# Fitting a nanobody to a bacterial DeoR-type protein

A leucine at the end of a helix offers a binder both a hydrophobic side chain and a backbone open to hydrogen bonding. It belongs to the target, a bacterial HTH deoR-type domain-containing protein, and the binder is a nanobody. All structures and binding effects here are computed predictions, not experimental findings.

Target sequence: MRGQLNPRQEKALLRMYQEGPEGFKGGMSAEKYIRIAETSRATATRDLQNLVELGALKRKGNLKTTRYYLPHERETADDQA

Starting nanobody: QVQLVESGGGLVQAGGSLRLSCTASGRTSSKMTFAWFRQAPGKEREFLATVYGNGGATYYMDSVKGRFTISRDKGKNTVYLQMDSLKPEDTAVYYCTASDPNSPDDAYWGQGTQVTVSS

Folding the sequences together gives this model.
Amino acid sequence: MRGQLNPRQEKALLRMYQEGPEGFKGGMSAEKYIRIAETSRATATRDLQNLVELGALKRKGNLKTTRYYLPHERETADDQA
Amino acid sequence: QVQLVESGGGLVQAGGSLRLSCTASGRTSSKMTFAWFRQAPGKEREFLATVYGNGGATYYMDSVKGRFTISRDKGKNTVYLQMDSLKPEDTAVYYCTASDPNSPDDAYWGQGTQVTVSS
Repeated sequence: MRGQLNPRQEKALLRMYQEGPEGFKGGMSAEKYIRIAETSRATATRDLQNLVELGALKRKGNLKTTRYYLPHERETADDQA
Repeated sequence: QVQLVESGGGLVQAGGSLRLSCTASGRTSSKMTFAWFRQAPGKEREFLATVYGNGGATYYMDSVKGRFTISRDKGKNTVYLQMDSLKPEDTAVYYCTASDPNSPDDAYWGQGTQVTVSS
């Protein structure tokens, strides 16, 4: 495994970090990735899954609600228990 | 839980170098992704660089690319930020963060280490 990012993935991560330290409000969707990277849905799905496997993104939600987040998170998640 | 301790901060003249260390302890994982952020007075916390947990790829913001280098030791529990060609604008508290991408838990953060770059 090379563990290197491809140009599509680099472009998407840059856009997320340009938004702020936590990326896009509501996370990155596959549709947004497709637009940023100008690619097919099949490629976007593979790219996003690879980013999750690398540790570059966290996947949350399921099926229609799947969103991808930068791994840096807020302290308040634990306070709502 | 995981505890992160940063070290290596201090006072340095412009043009100088520092190396920050971040050591993780507790229930650590070899697959954790580490990153460095900084926060200058009156500013929002700023992402600088990351090293991903699986495979070790790195990613840098343009503001530090070429001057800062993130690296990870062979045991994968210590991460470094080598800072060269320091400028007064790099003055900030530097924070290490670690996250397990396969866990729903929030990222872990250190308490920070002060870096002051004098002109």

That leucine is target Leu54. Residues are numbered sequentially along each chain, not by an antibody scheme. Each variant is made from, and compared with, the parent sequence, meaning the best design so far.

## CDR2 against target Leu5 and Leu54

Problem: In the binder's CDR2, Tyr52 rests against target Leu5, Leu54 and Ala56, and Ala57 touches target Gly3. What happens with proline in place of Tyr52 and serine in place of Ala57?

Solution: Predicted affinity is far lower, and no reliable bound arrangement emerges. Proline removes the aromatic ring and restricts the backbone, a plausible cause, though serine may contribute.

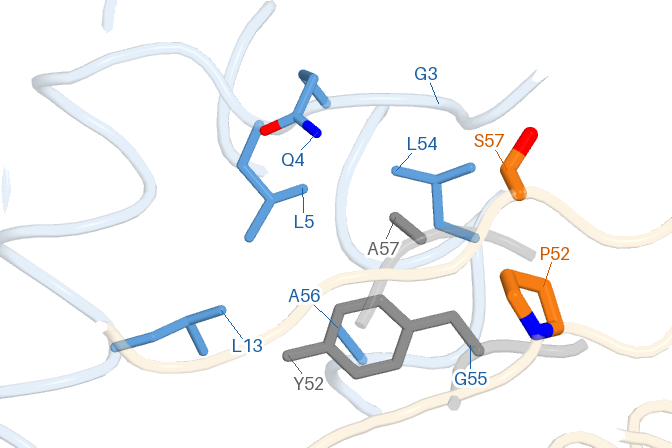
Proline in place of Tyr52 and serine in place of Ala57, with old side chains gray, new ones orange, and target residues including Gly3, Leu5 and Leu54 blue. Only one of the repeated predictions is pictured each time, with dashes for its possible hydrogen bonds; the text follows the consensus of the predictions, so the two can differ.

Problem: At the same positions, what about phenylalanine in place of Tyr52 and leucine in place of Ala57?

Solution: This variant comes out ahead in the prediction and becomes the parent sequence. Phe52 keeps the tyrosine's partners, while binder Leu57 reaches target Gln4 and Leu5. Fuller hydrophobic cover of Leu5 may explain the gain, but neither mutation can claim it alone.

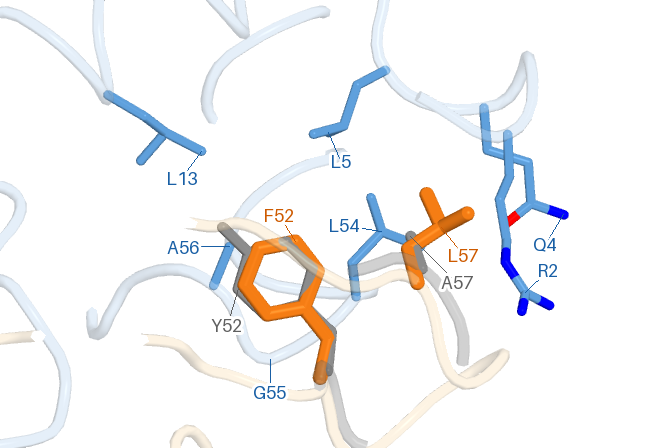
Phenylalanine in place of Tyr52 and leucine in place of Ala57, beside target Gln4, Leu5, Leu54 and Ala56.

Problem: Binder Phe52 now lies against target Leu5, Leu54 and Ala56. What does glycine in place of Phe52 do?

Solution: It is predicted to diminish binding sharply, leaving the nanobody's placement uncertain. This lone mutation suggests that the hydrophobic patch needs a side chain to cover it, although glycine may also loosen the loop.

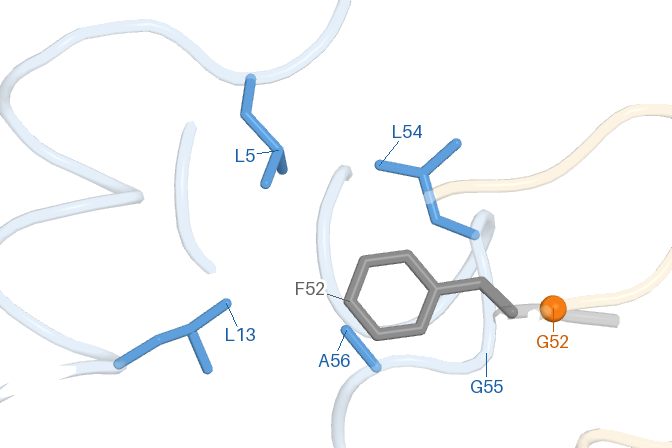
Glycine in place of Phe52, overlaid on the earlier design's pose, near target Leu5, Leu54 and Ala56.

## CDR3 and the loop around target His72

Problem: Ser103 in the binder's CDR3 has no lasting target contact in the parent sequence. How does aspartate in place of Ser103 fare?

Solution: Predicted affinity is about the same, so serine stays. Asp103 hydrogen-bonds to target Lys58, but through its backbone, so the new charge seems to add little.

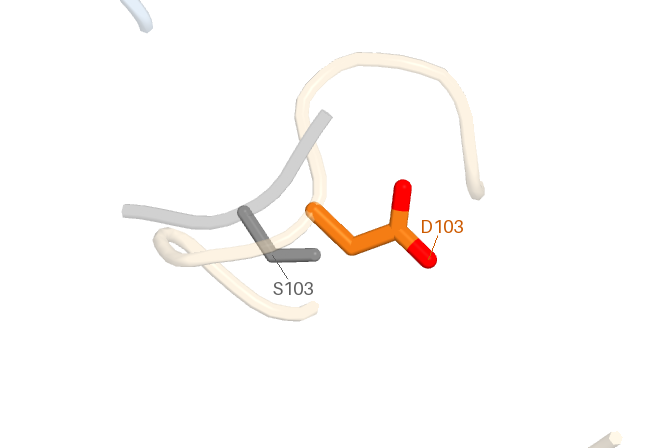
Aspartate in place of Ser103, with no target residue near enough to draw.

Problem: Binder Thr97, at the base of CDR3, touches target His72. What follows from glutamine in place of Thr97?

Solution: The modelled interface improves, and the mutation is carried forward. Gln97 touches the same histidine. Its longer side chain may fit the ring better, but the contacts alone do not explain the gain.

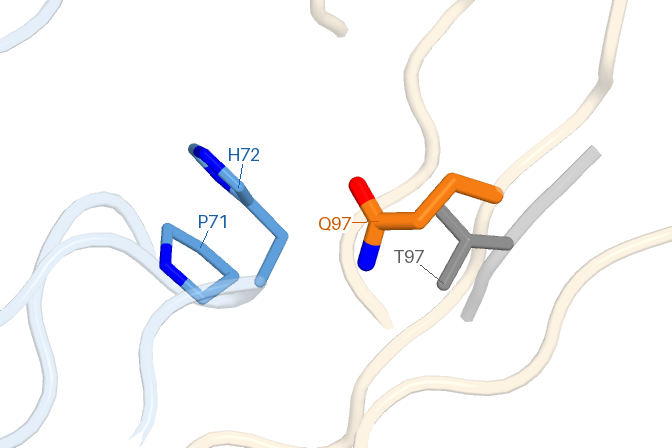
Glutamine in place of Thr97, beside target Pro71 and His72.

## The binder's loops around the target's helix end

Problem: Binder Phe52 covers target Leu5, Leu54 and Ala56, while Asp106 in CDR3 grazes target Arg74. What comes of tyrosine in place of Phe52 and phenylalanine in place of Asp106?

Solution: The variant comes out behind in the prediction and is set aside. Both positions keep their partners, so the contacts offer no explanation. A hydroxyl among hydrophobic groups, or the loss of negative charge near arginine, could be responsible.

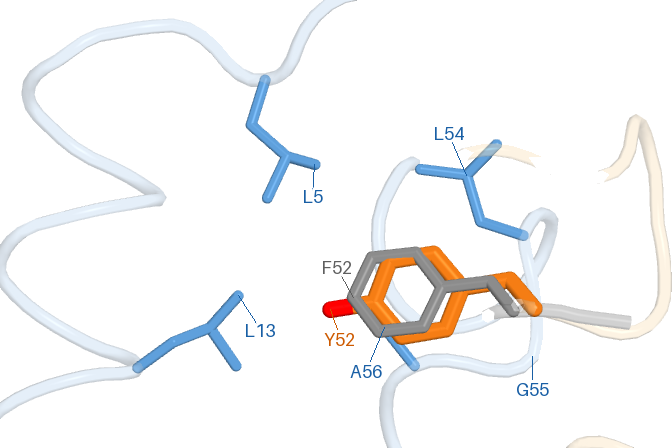
Tyrosine in place of Phe52, with target Leu5, Leu54 and Ala56.

Problem: Binder Gly53 in CDR2 shares a backbone hydrogen bond with target Leu54, and Asp106 brushes target Arg74. What about asparagine in place of Gly53 and glutamate in place of Asp106?

Solution: Predicted affinity is much lower. Asn53 keeps the bond, but neighbouring binder Asn54 loses its own to target Leu54, and Glu106 finds no stable partner. A side chain at position 53 may distort a turn that suits glycine.

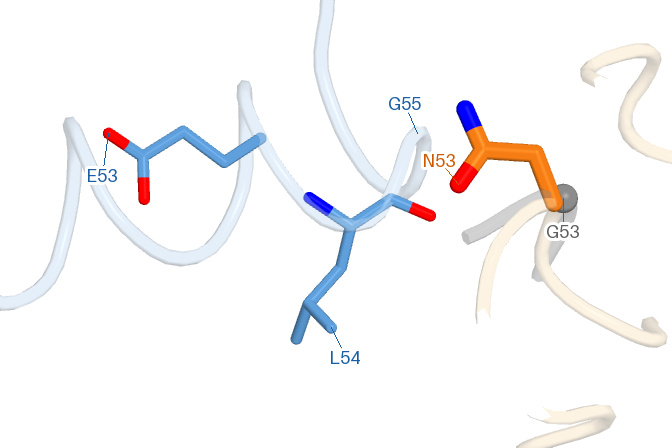
Asparagine in place of Gly53, near target Glu53, Leu54 and Gly55.

Problem: Binder Ser103 still lacks a consistent partner. Does tyrosine in place of Ser103 change anything?

Solution: The prediction is essentially level, and the parent sequence stands. Tyr103 also makes no lasting contact, though binder Pro104 now meets target Lys58. The side chain at 103 probably faces solvent.

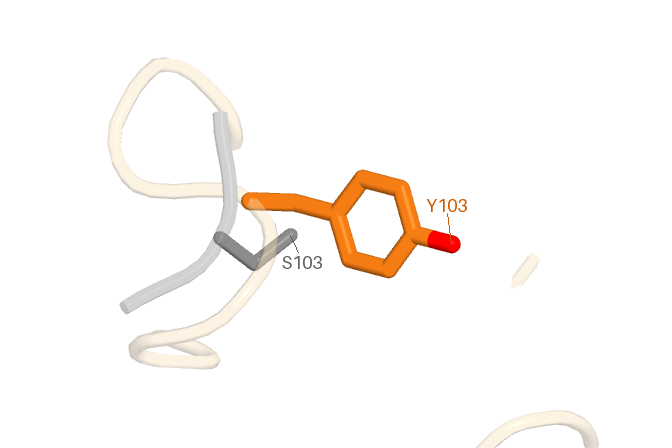
Tyrosine in place of Ser103, with no target residue within drawing range.

Problem: Binder Thr33 in CDR1 hydrogen-bonds to the backbone of target Gly55, and Ala107 in CDR3 touches target His72. What results from valine in place of Thr33 and proline in place of Ala107?

Solution: The modelled interface deteriorates severely, with no dependable complex. Valine resembles threonine in shape but lacks its bonding hydroxyl, while proline could bend CDR3. Either might account for the loss.

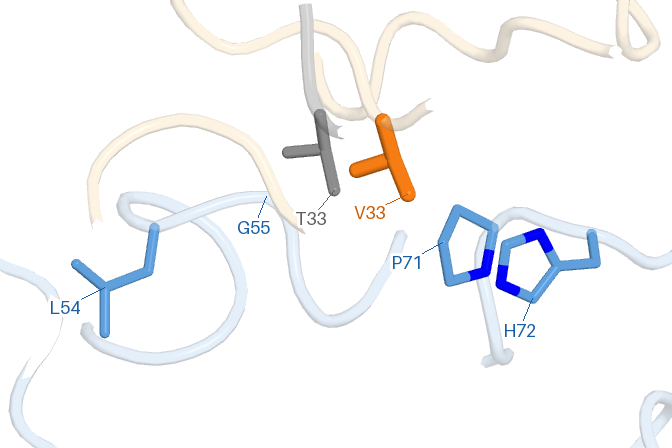
Valine in place of Thr33, with target Leu54, Gly55, Pro71 and His72.

Problem: Binder Asn54 hydrogen-bonds to the backbone of target Glu53, and meets target Leu54 through packing and a backbone hydrogen bond. How does phenylalanine in place of Asn54 fare?

Solution: It comes out far behind in the prediction. The Leu54 contacts survive, but the Glu53 bond disappears, and binder Tyr59 loses touch with target Leu5. Helix ends often expose backbone carbonyls, which probably favors an amide here over a nonpolar ring.

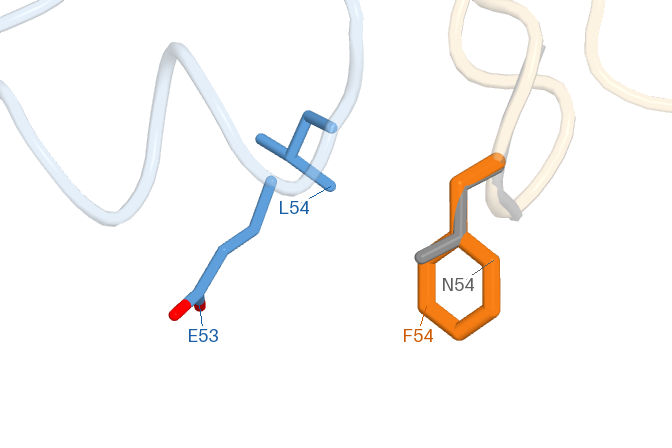
Phenylalanine in place of Asn54, beside target Glu53 and Leu54.

Problem: Binder Gly53 bonds to the backbone of target Leu54, and Pro101 in CDR3 rests on target Gly55. What happens with asparagine in place of Gly53 and glutamate in place of Pro101?

Solution: The pair is predicted to diminish binding greatly. Asn53 bonds to the backbones of target Glu53 and Leu54, but binder Asn54 loses those same bonds, and Glu101 holds no contact. Both variants carrying Asn53 disturb Asn54, which casts suspicion on that mutation without isolating it.

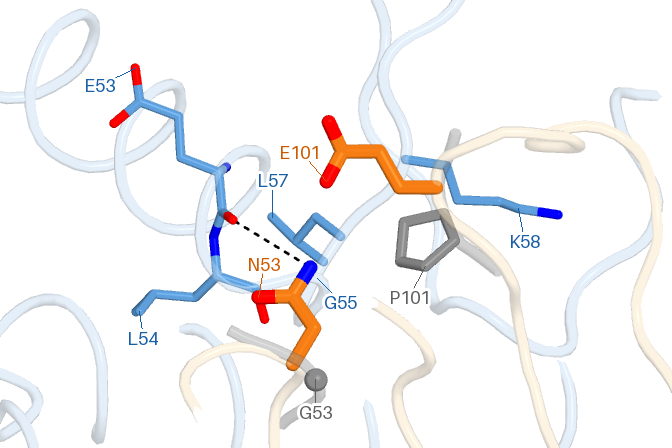
Asparagine in place of Gly53 and glutamate in place of Pro101, near target Glu53, Leu54, Gly55 and Lys58.

## From target His72 to the helix bearing Tyr17

Problem: Binder Gln97 touches target His72, while Ser99 sits against target Pro71 and hydrogen-bonds to its backbone. What about glutamate in place of Gln97 and histidine in place of Ser99?

Solution: Predicted affinity is far lower, and the binding geometry is unresolved. Histidine may be too bulky for serine's space, or glutamate may bury an unpaired charge.

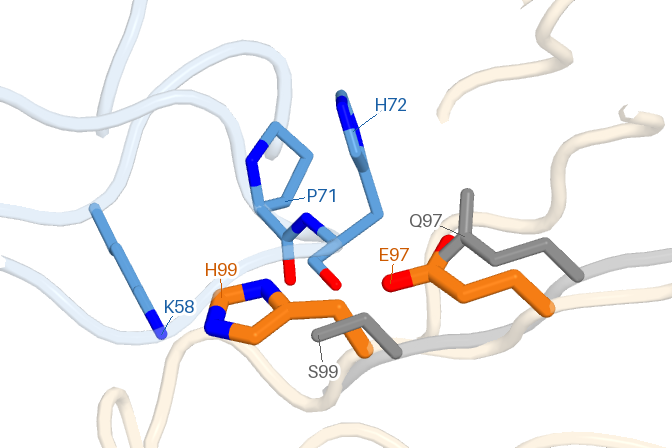
Histidine in place of Ser99 and glutamate in place of Gln97, with target Lys58, Pro71 and His72.

Problem: In CDR2, binder Thr50 skims target Tyr17. Binder Tyr59 lies against target Leu5, Leu13 and Tyr17 and hydrogen-bonds to the backbone of Leu14. What follows from asparagine in place of Thr50 and leucine in place of Tyr59?

Solution: The modelled interface deteriorates markedly. Asn50 stays marginal, and Leu59 meets target Glu10, Leu13, Leu14 and Tyr17 but not Leu5. New contacts include a salt bridge from binder Lys65 to target Glu10, yet target Leu54 loses its packing with Phe52 and its backbone bond with Asn54. The nanobody seems to shift at the expense of its central contacts.

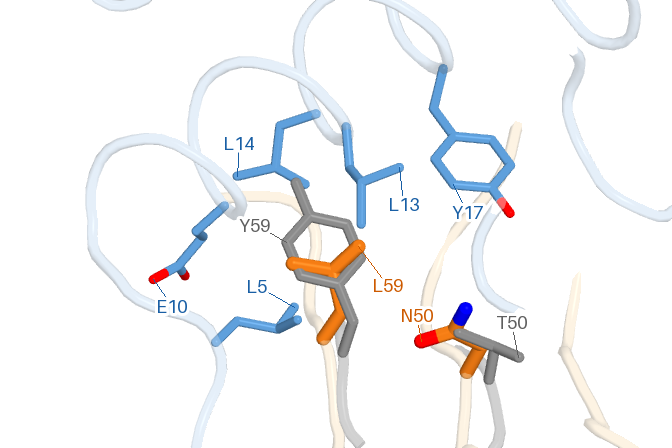
Leucine in place of Tyr59 and asparagine in place of Thr50, near target Leu5, Glu10, Leu13, Leu14 and Tyr17.

Problem: Binder Phe52 contacts target Leu5, Leu54 and Ala56, and Asp106 only just reaches target Arg74. What comes of isoleucine in place of both Phe52 and Asp106?

Solution: This variant falls far behind in the prediction, with no trustworthy placement. A branched aliphatic side chain may be a poor substitute for a flat ring, though the mutation at 106 could share the blame.

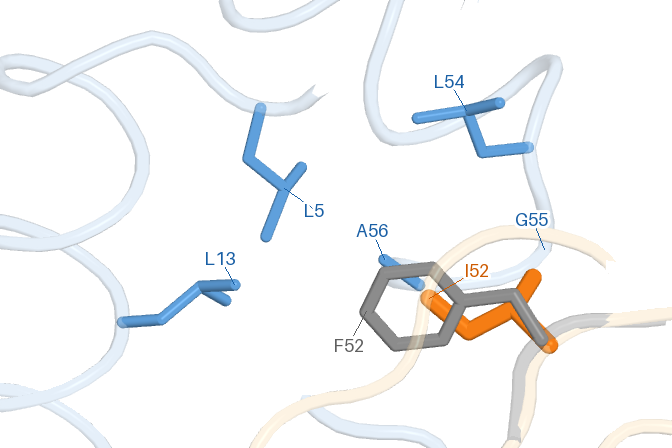
Isoleucine in place of Phe52, overlaid on the earlier design's pose, beside target Leu5, Leu54 and Ala56.

Problem: Binder Leu57 now touches target Gly3, Gln4, Leu5 and Leu54. What does phenylalanine in place of Leu57 do?

Solution: Predicted affinity is lower, so leucine stays. The ring reaches target Arg2 but gives up Leu5, which also loses contact with binder Tyr59. The extra bulk probably spoils packing around that target leucine.

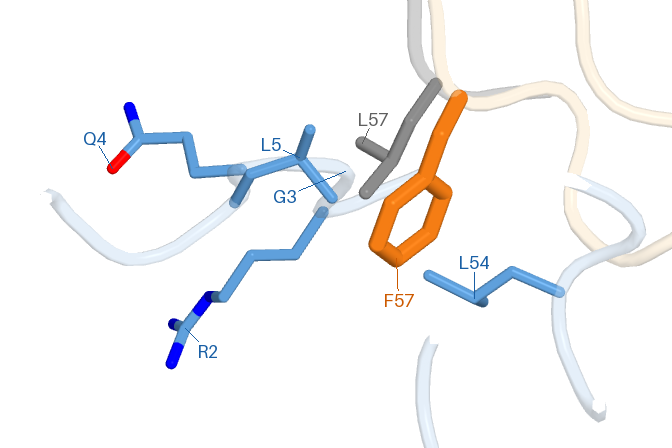
Phenylalanine in place of binder Leu57, with target Arg2, Gly3, Gln4, Leu5 and Leu54.

Problem: Binder Tyr59 meets target Leu5, Leu13 and Tyr17 and bonds to the Leu14 backbone, while binder Pro101 touches target Gly55. What about phenylalanine in place of Tyr59 and valine in place of Pro101?

Solution: Together they are predicted to boost binding, and both enter the parent sequence. Phe59 gives up the hydrogen bond but extends its packing to target Glu10 and Leu14. Val101 keeps target Gly55 and adds target Leu57, Lys58 and Pro71. Broader packing at either site plausibly outweighs the lost bond.

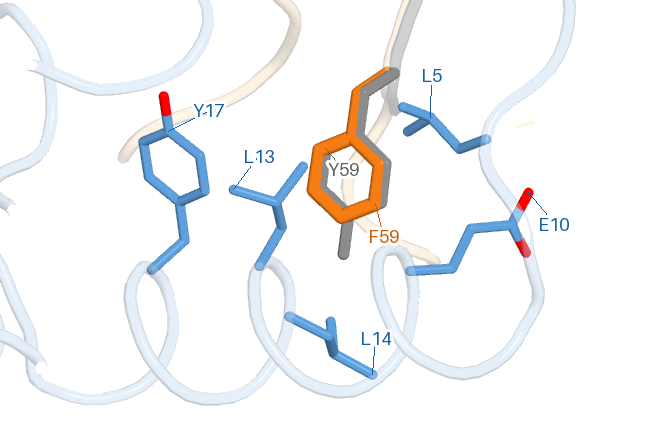
Phenylalanine in place of Tyr59, beside target Leu5, Glu10, Leu13, Leu14 and Tyr17.

## The CDR2 turn and the base of CDR3

Problem: Binder Phe52 still covers target Leu5, Leu54 and Ala56, while Gly53 now only brushes target Leu54. What results from proline in place of Phe52 and histidine in place of Gly53?

Solution: Predicted affinity is much lower, and no convincing complex forms. Removing the aromatic ring while restricting the turn probably undermines both packing and loop shape.

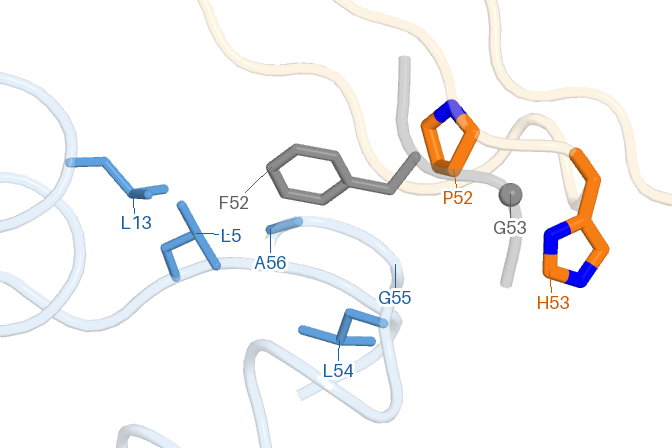
Proline in place of Phe52 and histidine in place of Gly53, near target Leu5, Leu54, Gly55 and Ala56.

Problem: Binder Gln97 rests against target His72. How does tyrosine in place of Gln97 fare?

Solution: It comes out behind in the prediction, and glutamine stays. Tyr97 contacts target Pro71 and His72 and hydrogen-bonds to their backbones. However, binder Ser99 loses its bond and packing with Pro71, and Val101 parts from target Lys58. Despite further gains elsewhere, the ring appears to displace useful neighbours.

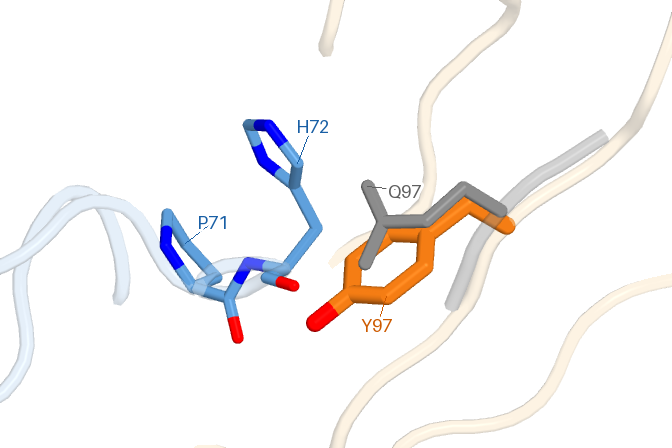
Tyrosine in place of Gln97, beside target Pro71 and His72.

## The whole interface

The best design overall carries phenylalanine in place of both Tyr52 and Tyr59, leucine in place of Ala57, glutamine in place of Thr97 and valine in place of Pro101. Its predicted affinity is far higher than the starting nanobody's, and its interface is modelled with confidence.

Final nanobody: QVQLVESGGGLVQAGGSLRLSCTASGRTSSKMTFAWFRQAPGKEREFLATVFGNGGLTFYMDSVKGRFTISRDKGKNTVYLQMDSLKPEDTAVYYCQASDVNSPDDAYWGQGTQVTVSS

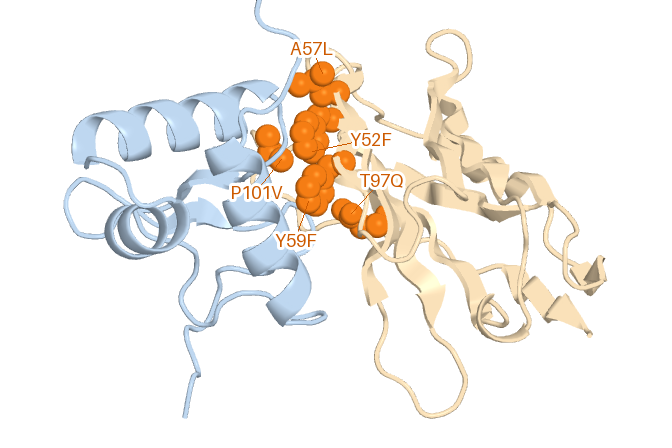
The whole final complex, with the target pale blue, the binder pale orange and side chains that differ from the start as orange spheres.

The predictions favor a hydrophobic CDR2 face: an aromatic ring at binder position 52 over target Leu5, Leu54 and Ala56, leucine at 57 beside it, and phenylalanine at 59 along the helix bearing target Tyr17. They also favor keeping binder Thr33, Asn54 and Ser99, small polar residues that bond to the target's backbone, and Gly53 in the turn. In CDR3, the preferred design sets glutamine at 97 against target His72 and valine at 101 near target Lys58, while position 103 is indifferent to the residues tried.

The predictions argue against removing the ring at 52 or adding one at 54, 57 or 97. Paired mutations also advise caution with proline at 107 and glutamate at 97 or 101. New contacts appear to help little when they cost the packing around target Leu5 or the existing hydrogen bonds to the target's backbone.